Mutating a nanobody against a nitrogenase-associated protein

The target is a nitrogenase-associated protein from Hyphomicrobiales, or possibly one domain of it.

Target sequence: MANVIFYEKPGCASNARQKALLLASGHQVDARDLWREPWSAPSLRPFFGAKPVPEWFNAASPRVTSGEVNPDAVTPQAALVMMILDPGLIRRPLMRVGDHCESGFDPAAVRRWIGLAGAEAISDCCAMDAA

Starting nanobody, numbered sequentially along its chain: QVQLQESGGGLVQAGGSLRLSCAASGNTDNIYESGWYRQAPGKEREFVASISSDGTTNYADSVKGRFTISRDNAKNTVYLQMNSLKPEDTAVYYCAVVASDDGDEDNLTPYWGQGTQVTVSS

The two are predicted to dock like this:
Amino acid sequence: MANVIFYEKPGCASNARQKALLLASGHQVDARDLWREPWSAPSLRPFFGAKPVPEWFNAASPRVTSGEVNPDAVTPQAALVMMILDPGLIRRPLMRVGDHCESGFDPAAVRRWIGLAGAEAISDCCAMDAA
Amino acid sequence: QVQLQESGGGLVQAGGSLRLSCAASGNTDNIYESGWYRQAPGKEREFVASISSDGTTNYADSVKGRFTISRDNAKNTVYLQMNSLKPEDTAVYYCAVVASDDGDEDNLTPYWGQGTQVTVSS
């Protein structure tokens, strides 16, 4: 069981499903609005870790899909500058447990990190409901 | 610490032009990026244009060819020249900078202005 600070786009269906998976896995979720966090370069940088810069970006952002921002050509500092002014460029969610930070939601990685309920847990819930 | 003041907003007819100004004061020696963002009622704030310390400019696709960002370093002022204005350009326009308070390029912090209203009538 972990206390997960979860930076999201409020109302986003994908972020809501990810939070539901964390809650179903026995974790506590402290959801925060990604756009209301007073990001700075030092506060944002830890979420990206050793990932290459293109993996920091929300590929669905209109600025990325239009080609105005090319993640393959952006330096780490330029990426942080863009993202602290435009959180829509940040790959969501950003998650923190204690001093450990992650960006994006990969179920296999989250399972290894803090644990995540699988299909067996869902099946148990359905069996209980069928009574 | 950086303080920003926007000016130049107002009411203009479609097809018209406006020039927005953003005057920076305070600790302006370490500004790394300056930009303009806008927010229409009921919508999220969106990127308009930016200019980096090396002079590189970027524009949102919706304003390319119509808007030009520029900077006067002697006045610590960033401008947005807006031509061929459309009703969909109506929004509150915000100036923003990214700066280092201590000169350490790893310690970059955003600062925002209060906004200036631009209204484009048809």

All structures and binding effects described here are predicted by computation, and none has been measured in the laboratory.

The first design, V98M+L108T, changes two residues in the nanobody's CDR3 and gives a large predicted loss. In the starting nanobody, V98 rests against a hydrophobic helical patch formed by the target's V81, I84 and L85. L108 lies against target Q77, and its backbone hydrogen bonds to that of target A41. The mutant cannot be placed reliably on the target, so its contacts are unknown. The longer methionine may crowd the patch, or the β-branched threonine may disturb the loop, but the two effects cannot be separated. The starting nanobody remains the current lead.

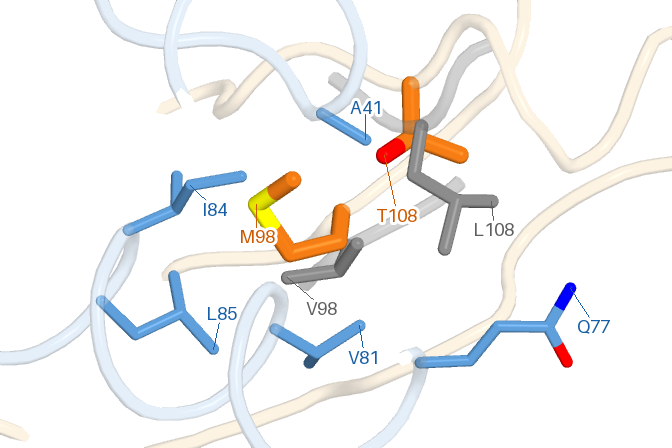
V98M+L108T beside target A41, Q77, V81, I84 and L85, with old side chains in gray, new ones in orange and target residues in blue. Throughout, dashed lines are the polar contacts of just the one model drawn; only those that persist from model to model count as bonds in the text.

Y59F+D106E, in CDR2 and CDR3 respectively, leaves predicted affinity about where it was. Position 59 only grazes target E68 with or without its hydroxyl group, and position 106 stays at the margin of target A41 and P42 as either acid. A hydrogen bond appears between the nanobody's N58 and target E68, without a net benefit. Conservative changes at the rim of an interface are often tolerated in this way. Neither mutation is kept.

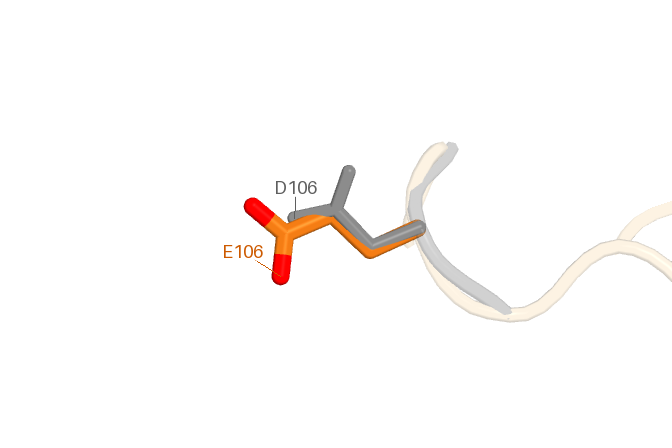
D106E, with no target residue near enough to be drawn.

N107Y, in CDR3, is predicted to impair binding severely. The original asparagine makes only glancing contact with target P42, and with tyrosine the model finds no dependable binding arrangement. Aromatic rings can stack well on proline, but there may be no room for one here, or the loop may need the asparagine to hold its shape. The mutation is dropped.

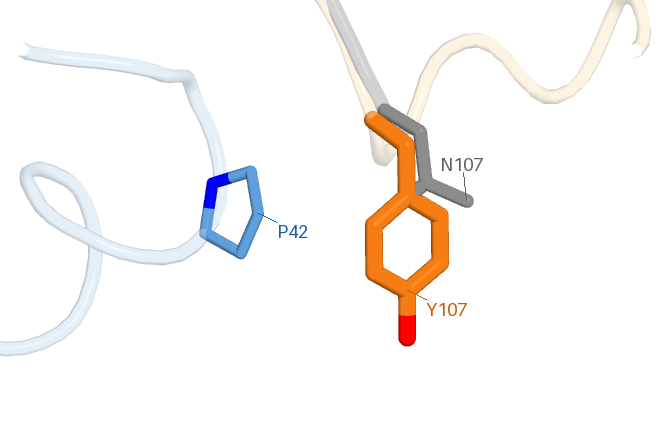
N107Y and target P42.

With N107I, predicted affinity falls sharply. The light contact with target P42 again gives way to a complex that cannot be modelled with confidence. Since both an aromatic and a branched aliphatic residue fare badly, the likelier explanation lies in what asparagine offers: it is compact and polar, and it adopts turn conformations readily. A residue can matter even when it hardly meets the target, and N107 stays.

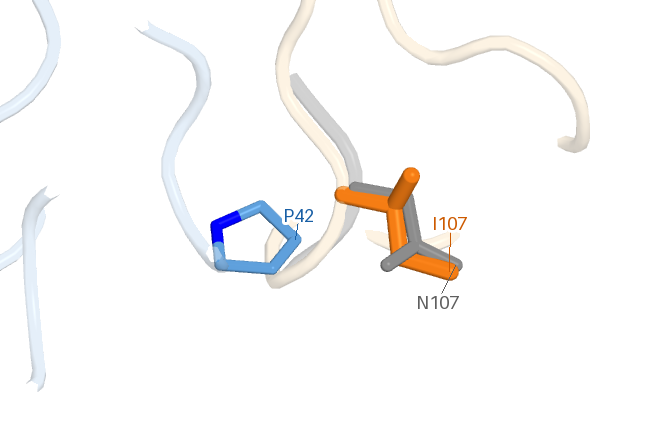
N107I and target P42.

N58S+E105P, pairing a CDR2 mutation with one in CDR3, is predicted to improve binding. Where N58 only brushes target E68, the shorter serine hydrogen bonds to it, a natural role for a hydroxyl beside a carboxylate. P105 preserves the backbone hydrogen bond that E105 makes to target Q77 and may stiffen the loop. Elsewhere, the nanobody's L108 settles against target A41, while its framework residue F47 loses contact with target E68. The serine's bond is a plausible contributor, although N58 forms one in Y59F+D106E without a gain, and neither mutation is tested alone. This design becomes the current lead.

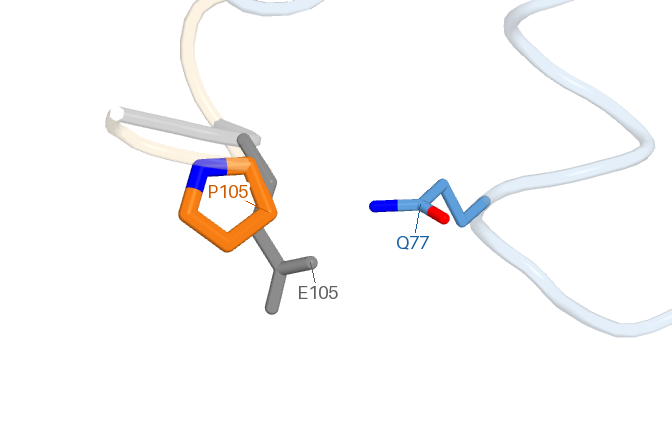
E105P and target Q77.

S58F makes the nanobody much less likely to bind, by the model. Phenylalanine still reaches target E68, but it presses a nonpolar ring against the acid where serine offers a hydrogen bond. The contacts also shift in CDR3, where P110 takes over from V98 against target I84. The loss probably reflects both the missing polar partner for the carboxylate and the added bulk. The current lead keeps S58.

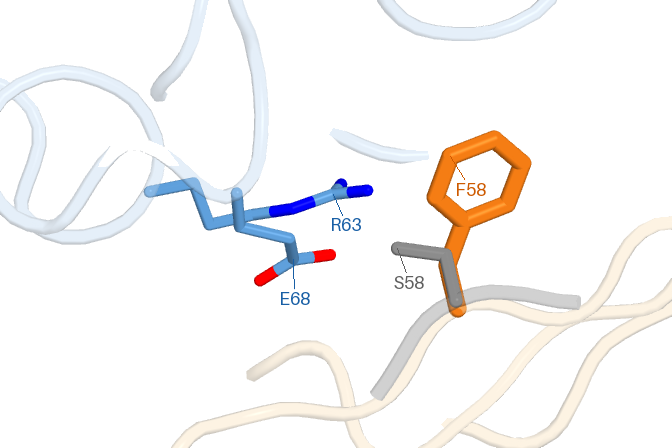
S58F with target R63 and E68.

V98A brings a predicted gain. Valine spans target V81, I84 and L85, whereas alanine in this model contacts only L85. Around it, the nanobody's CDR1 residue E33 reaches target L85 and F47 returns to target E68. Meanwhile, the nanobody's A96 slips off target L85, and L108 stops leaning on target A41 and Q77. The gain therefore does not come from more extensive contact at position 98. A smaller side chain may instead let the surrounding surface sit more comfortably on the target helix. V98A is carried forward into the current lead.

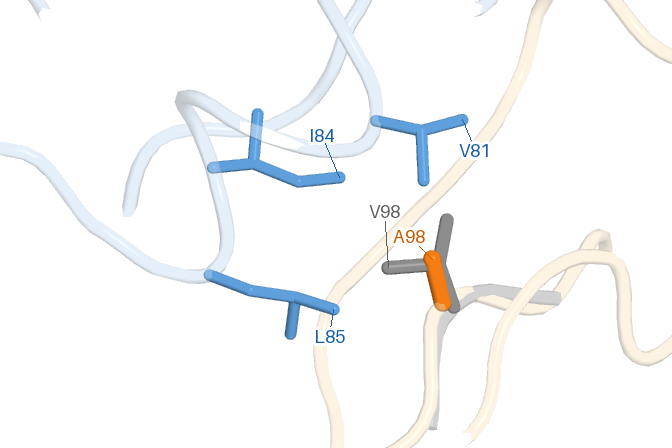
V98A with target V81, I84 and L85.

S58Y is expected to reduce affinity. Like phenylalanine, tyrosine lies against target E68 in place of the serine's hydrogen bond, and the nanobody's F47 loses its contact with that residue. Tyrosine has a hydroxyl too, but it sits at the far end of a ring and is presumably out of position to bond. Both aromatic substitutions suggest that this site prefers a small polar side chain, and serine is retained.

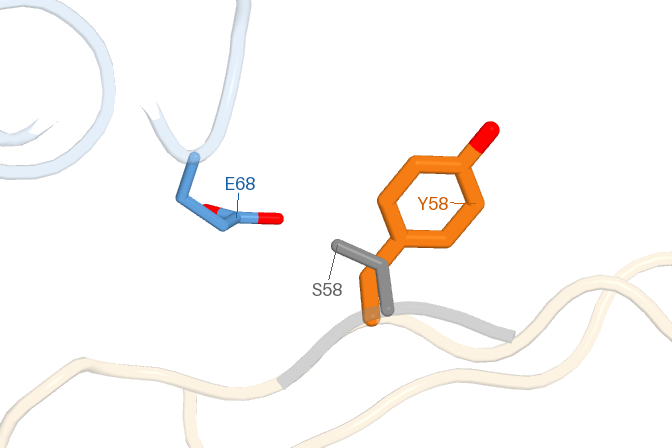
S58Y and target E68.

A96L+D106S, at the base and in the body of CDR3, produces a large predicted loss. In the current lead, A96 is just within reach of target L85, and D106 is on the fringe of target A41 and P42. The mutant yields no trustworthy model of the complex. Leucine may be too large for the space near target L85, or the loop may miss the negative charge at position 106, which the tolerated D106E preserves. The pair is discarded without either being singled out.

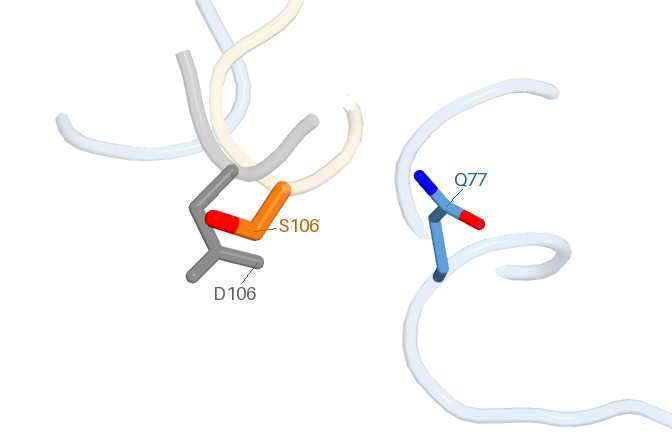
D106S laid onto the earlier design's pose, with target Q77.

Predicted affinity drops steeply with P110F, near the end of CDR3. Proline lies against target I84, supplying a compact nonpolar surface while restraining the nanobody's backbone. With phenylalanine, the position of the nanobody on the target becomes uncertain. The larger ring probably crowds the helix, and the loop also loses the restraint of proline. A hydrophobic neighbor does not guarantee space for a bigger hydrophobic residue, and P110 stays.

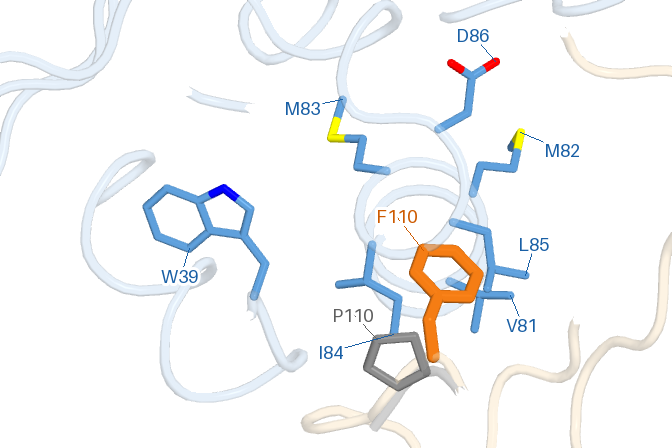
P110F laid onto the earlier design's pose, with target W39, V81, M82, M83, I84, L85 and D86.

Y59S has no appreciable effect on predicted binding. Serine skims target E68 just as tyrosine does. Together with the earlier design containing Y59F, this suggests that the side chain at this CDR2 position contributes little, in marked contrast to its neighbor at 58. The current lead is unchanged.

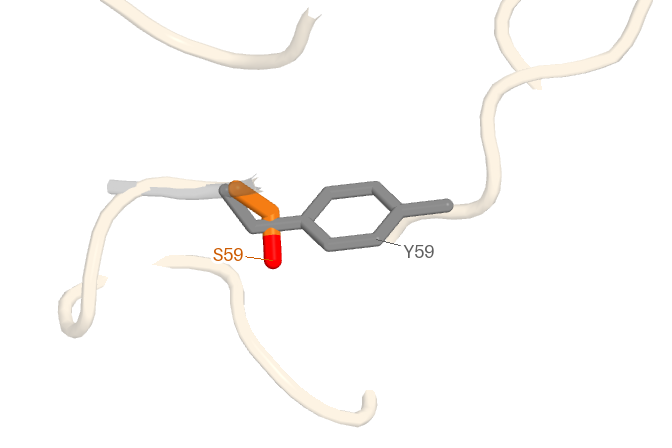
Y59S, with no target residue close enough to appear.

A96P is expected to reduce affinity greatly. Proline makes fuller contact with target L85 than alanine does, and the nanobody's framework residue Y37 gains a contact with target D86, so the contacts do not explain the result. Position 96 lies in the β-strand leading into CDR3, where proline would remove a backbone hydrogen bond donor and could distort the base of the loop. Both proline and leucine are also larger than alanine, so limited space could contribute in both designs. A96 is retained.

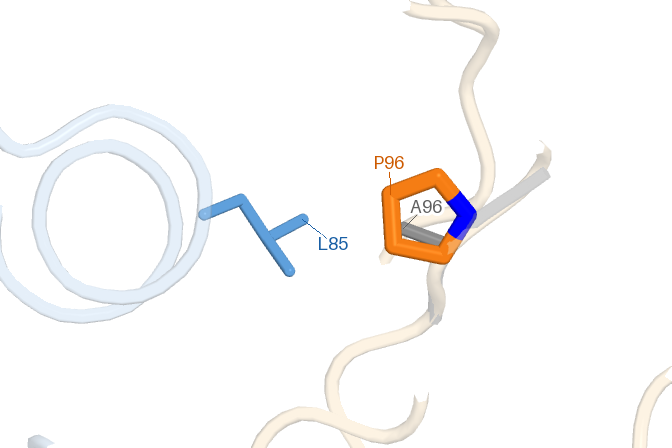
A96P and target L85.

For V97I+D106G, both in CDR3, the model predicts a large loss. Position 97 remains in slight contact with target L85, and position 106 with target A41 and P42, so the interface offers no obvious cause. Isoleucine could disturb packing within the nanobody, while glycine removes a charge and makes the loop more flexible. Either might be responsible, and neither is carried forward.

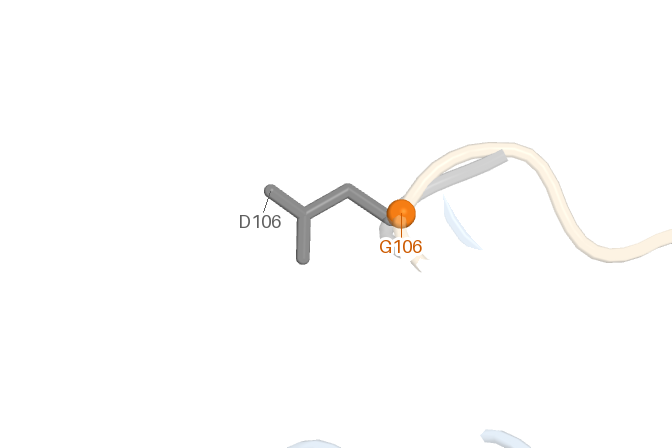
D106G, with no target residue within drawing range.

A98W+T109I, also in CDR3, is far less likely to bind, by the model. Beforehand, A98 sits against target L85, and T109 lightly meets target S40 and I84. Afterward, no reliable complex emerges. Overcrowding by tryptophan would fit the gain from V98A and the loss in the design containing V98M. However, replacing the polar threonine with isoleucine may do harm of its own. The current lead stands.

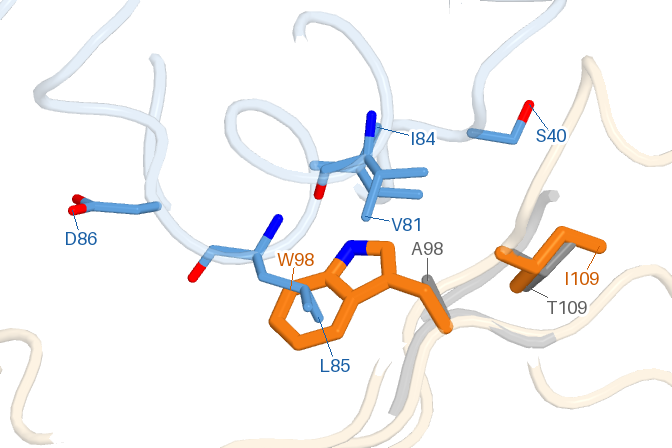
A98W+T109I laid onto the earlier design's pose, with target S40, V81, I84, L85 and D86.

With P105E+L108A, which restores the original glutamate and shortens another CDR3 residue, predicted affinity rises. E105 gives up the backbone hydrogen bond that P105 makes to target Q77 and instead lies along target Q77 and V81. A108 keeps the hydrogen bond to the backbone of target A41, a bond that does not involve the leucine side chain. Farther away, the nanobody's Y32 in CDR1 meets target V81. The backbone of its Y59 hydrogen bonds to target E68, and its framework residue K64 moves against the same acid as F47 leaves it. Trimming the leucine and releasing the proline's restraint may together allow a better overall fit, though their shares are unknown. This design becomes the current lead.

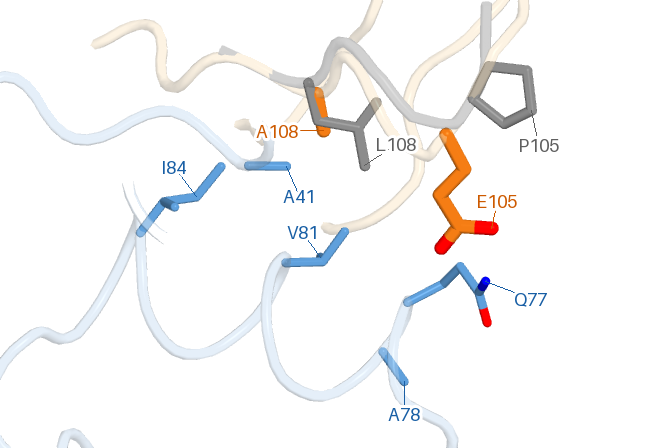
P105E+L108A with target A41, Q77, A78, V81 and I84.

V97A+A98V is predicted to impair binding heavily. A97 loses the faint contact that valine has with target L85. At position 98, alanine already reaches target V81, I84 and L85 in the current lead, and valine reaches nothing new. The nanobody's E33 loses target L85 and its E105 loses target V81, while its D61 comes close to the like charge of target E68. A new hydrogen bond from the nanobody's Y37 to the backbone of target L85 evidently does not compensate. The result agrees with a preference for alanine at 98, but V97A may also weaken the base of the loop. Both mutations are dropped.

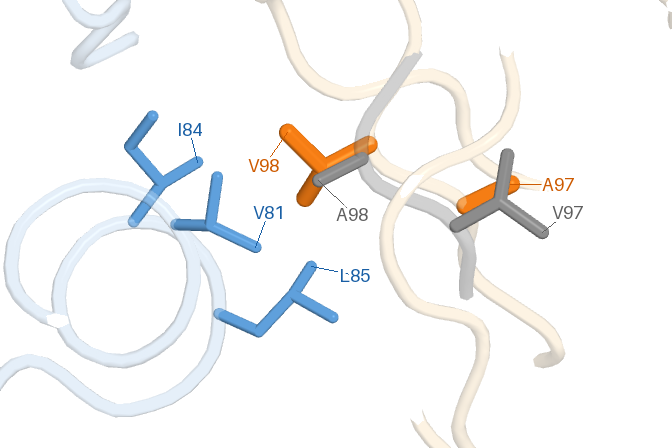
V97A+A98V with target V81, I84 and L85.

The best design overall is the one produced by P105E+L108A. It differs from the starting nanobody by N58S+V98A+L108A, with position 105 back at glutamate. It is predicted to bind far better than the starting nanobody, and its interface is modelled with confidence.

Final sequence: QVQLQESGGGLVQAGGSLRLSCAASGNTDNIYESGWYRQAPGKEREFVASISSDGTTSYADSVKGRFTISRDNAKNTVYLQMNSLKPEDTAVYYCAVAASDDGDEDNATPYWGQGTQVTVSS

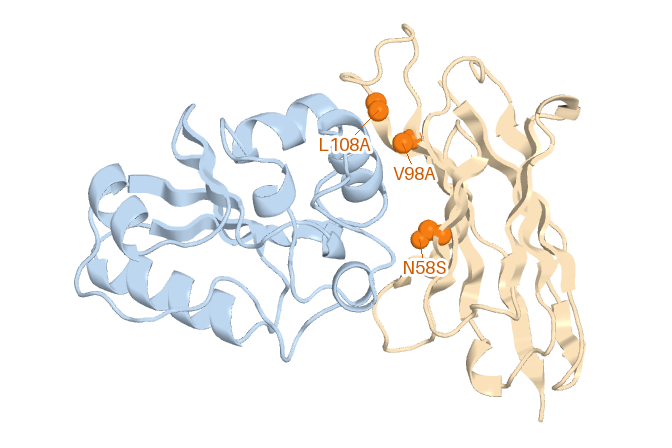
The whole final complex, with the target in pale blue, the nanobody in pale orange and the side chains that differ from the start as orange spheres.

The predictions favor a binder that covers the target's hydrophobic V81, I84 and L85 without crowding them. A small nonpolar side chain suits nanobody position 98, with alanine reaching across this patch. Around it, the nanobody's Y32, E33 and E105 lie against target V81, its E33, Y37 and W112 against target L85, and its compact P110 against target W39 and I84. CDR3 also holds on through hydrogen bonds, from D106 to target Q77 and from the backbone of position 108 to that of target A41, where alanine is enough.

At target E68, the predictions favor polar and positive partners: a small hydrogen bond donor such as serine at nanobody position 58, the backbone of position 59, whose side chain seems to matter little, and a salt bridge from K64. Nearby, the ring of the nanobody's F47 rests against target R63.

The changes to avoid, by the model, are aromatic residues at nanobody positions 58 and 110, proline at 96, and large hydrophobic replacements for N107. Less certainly, because they are tested only in pairs, the predictions also discourage bulk at 96 and 98, changes to V97 and T109, and removal of the acid at 106.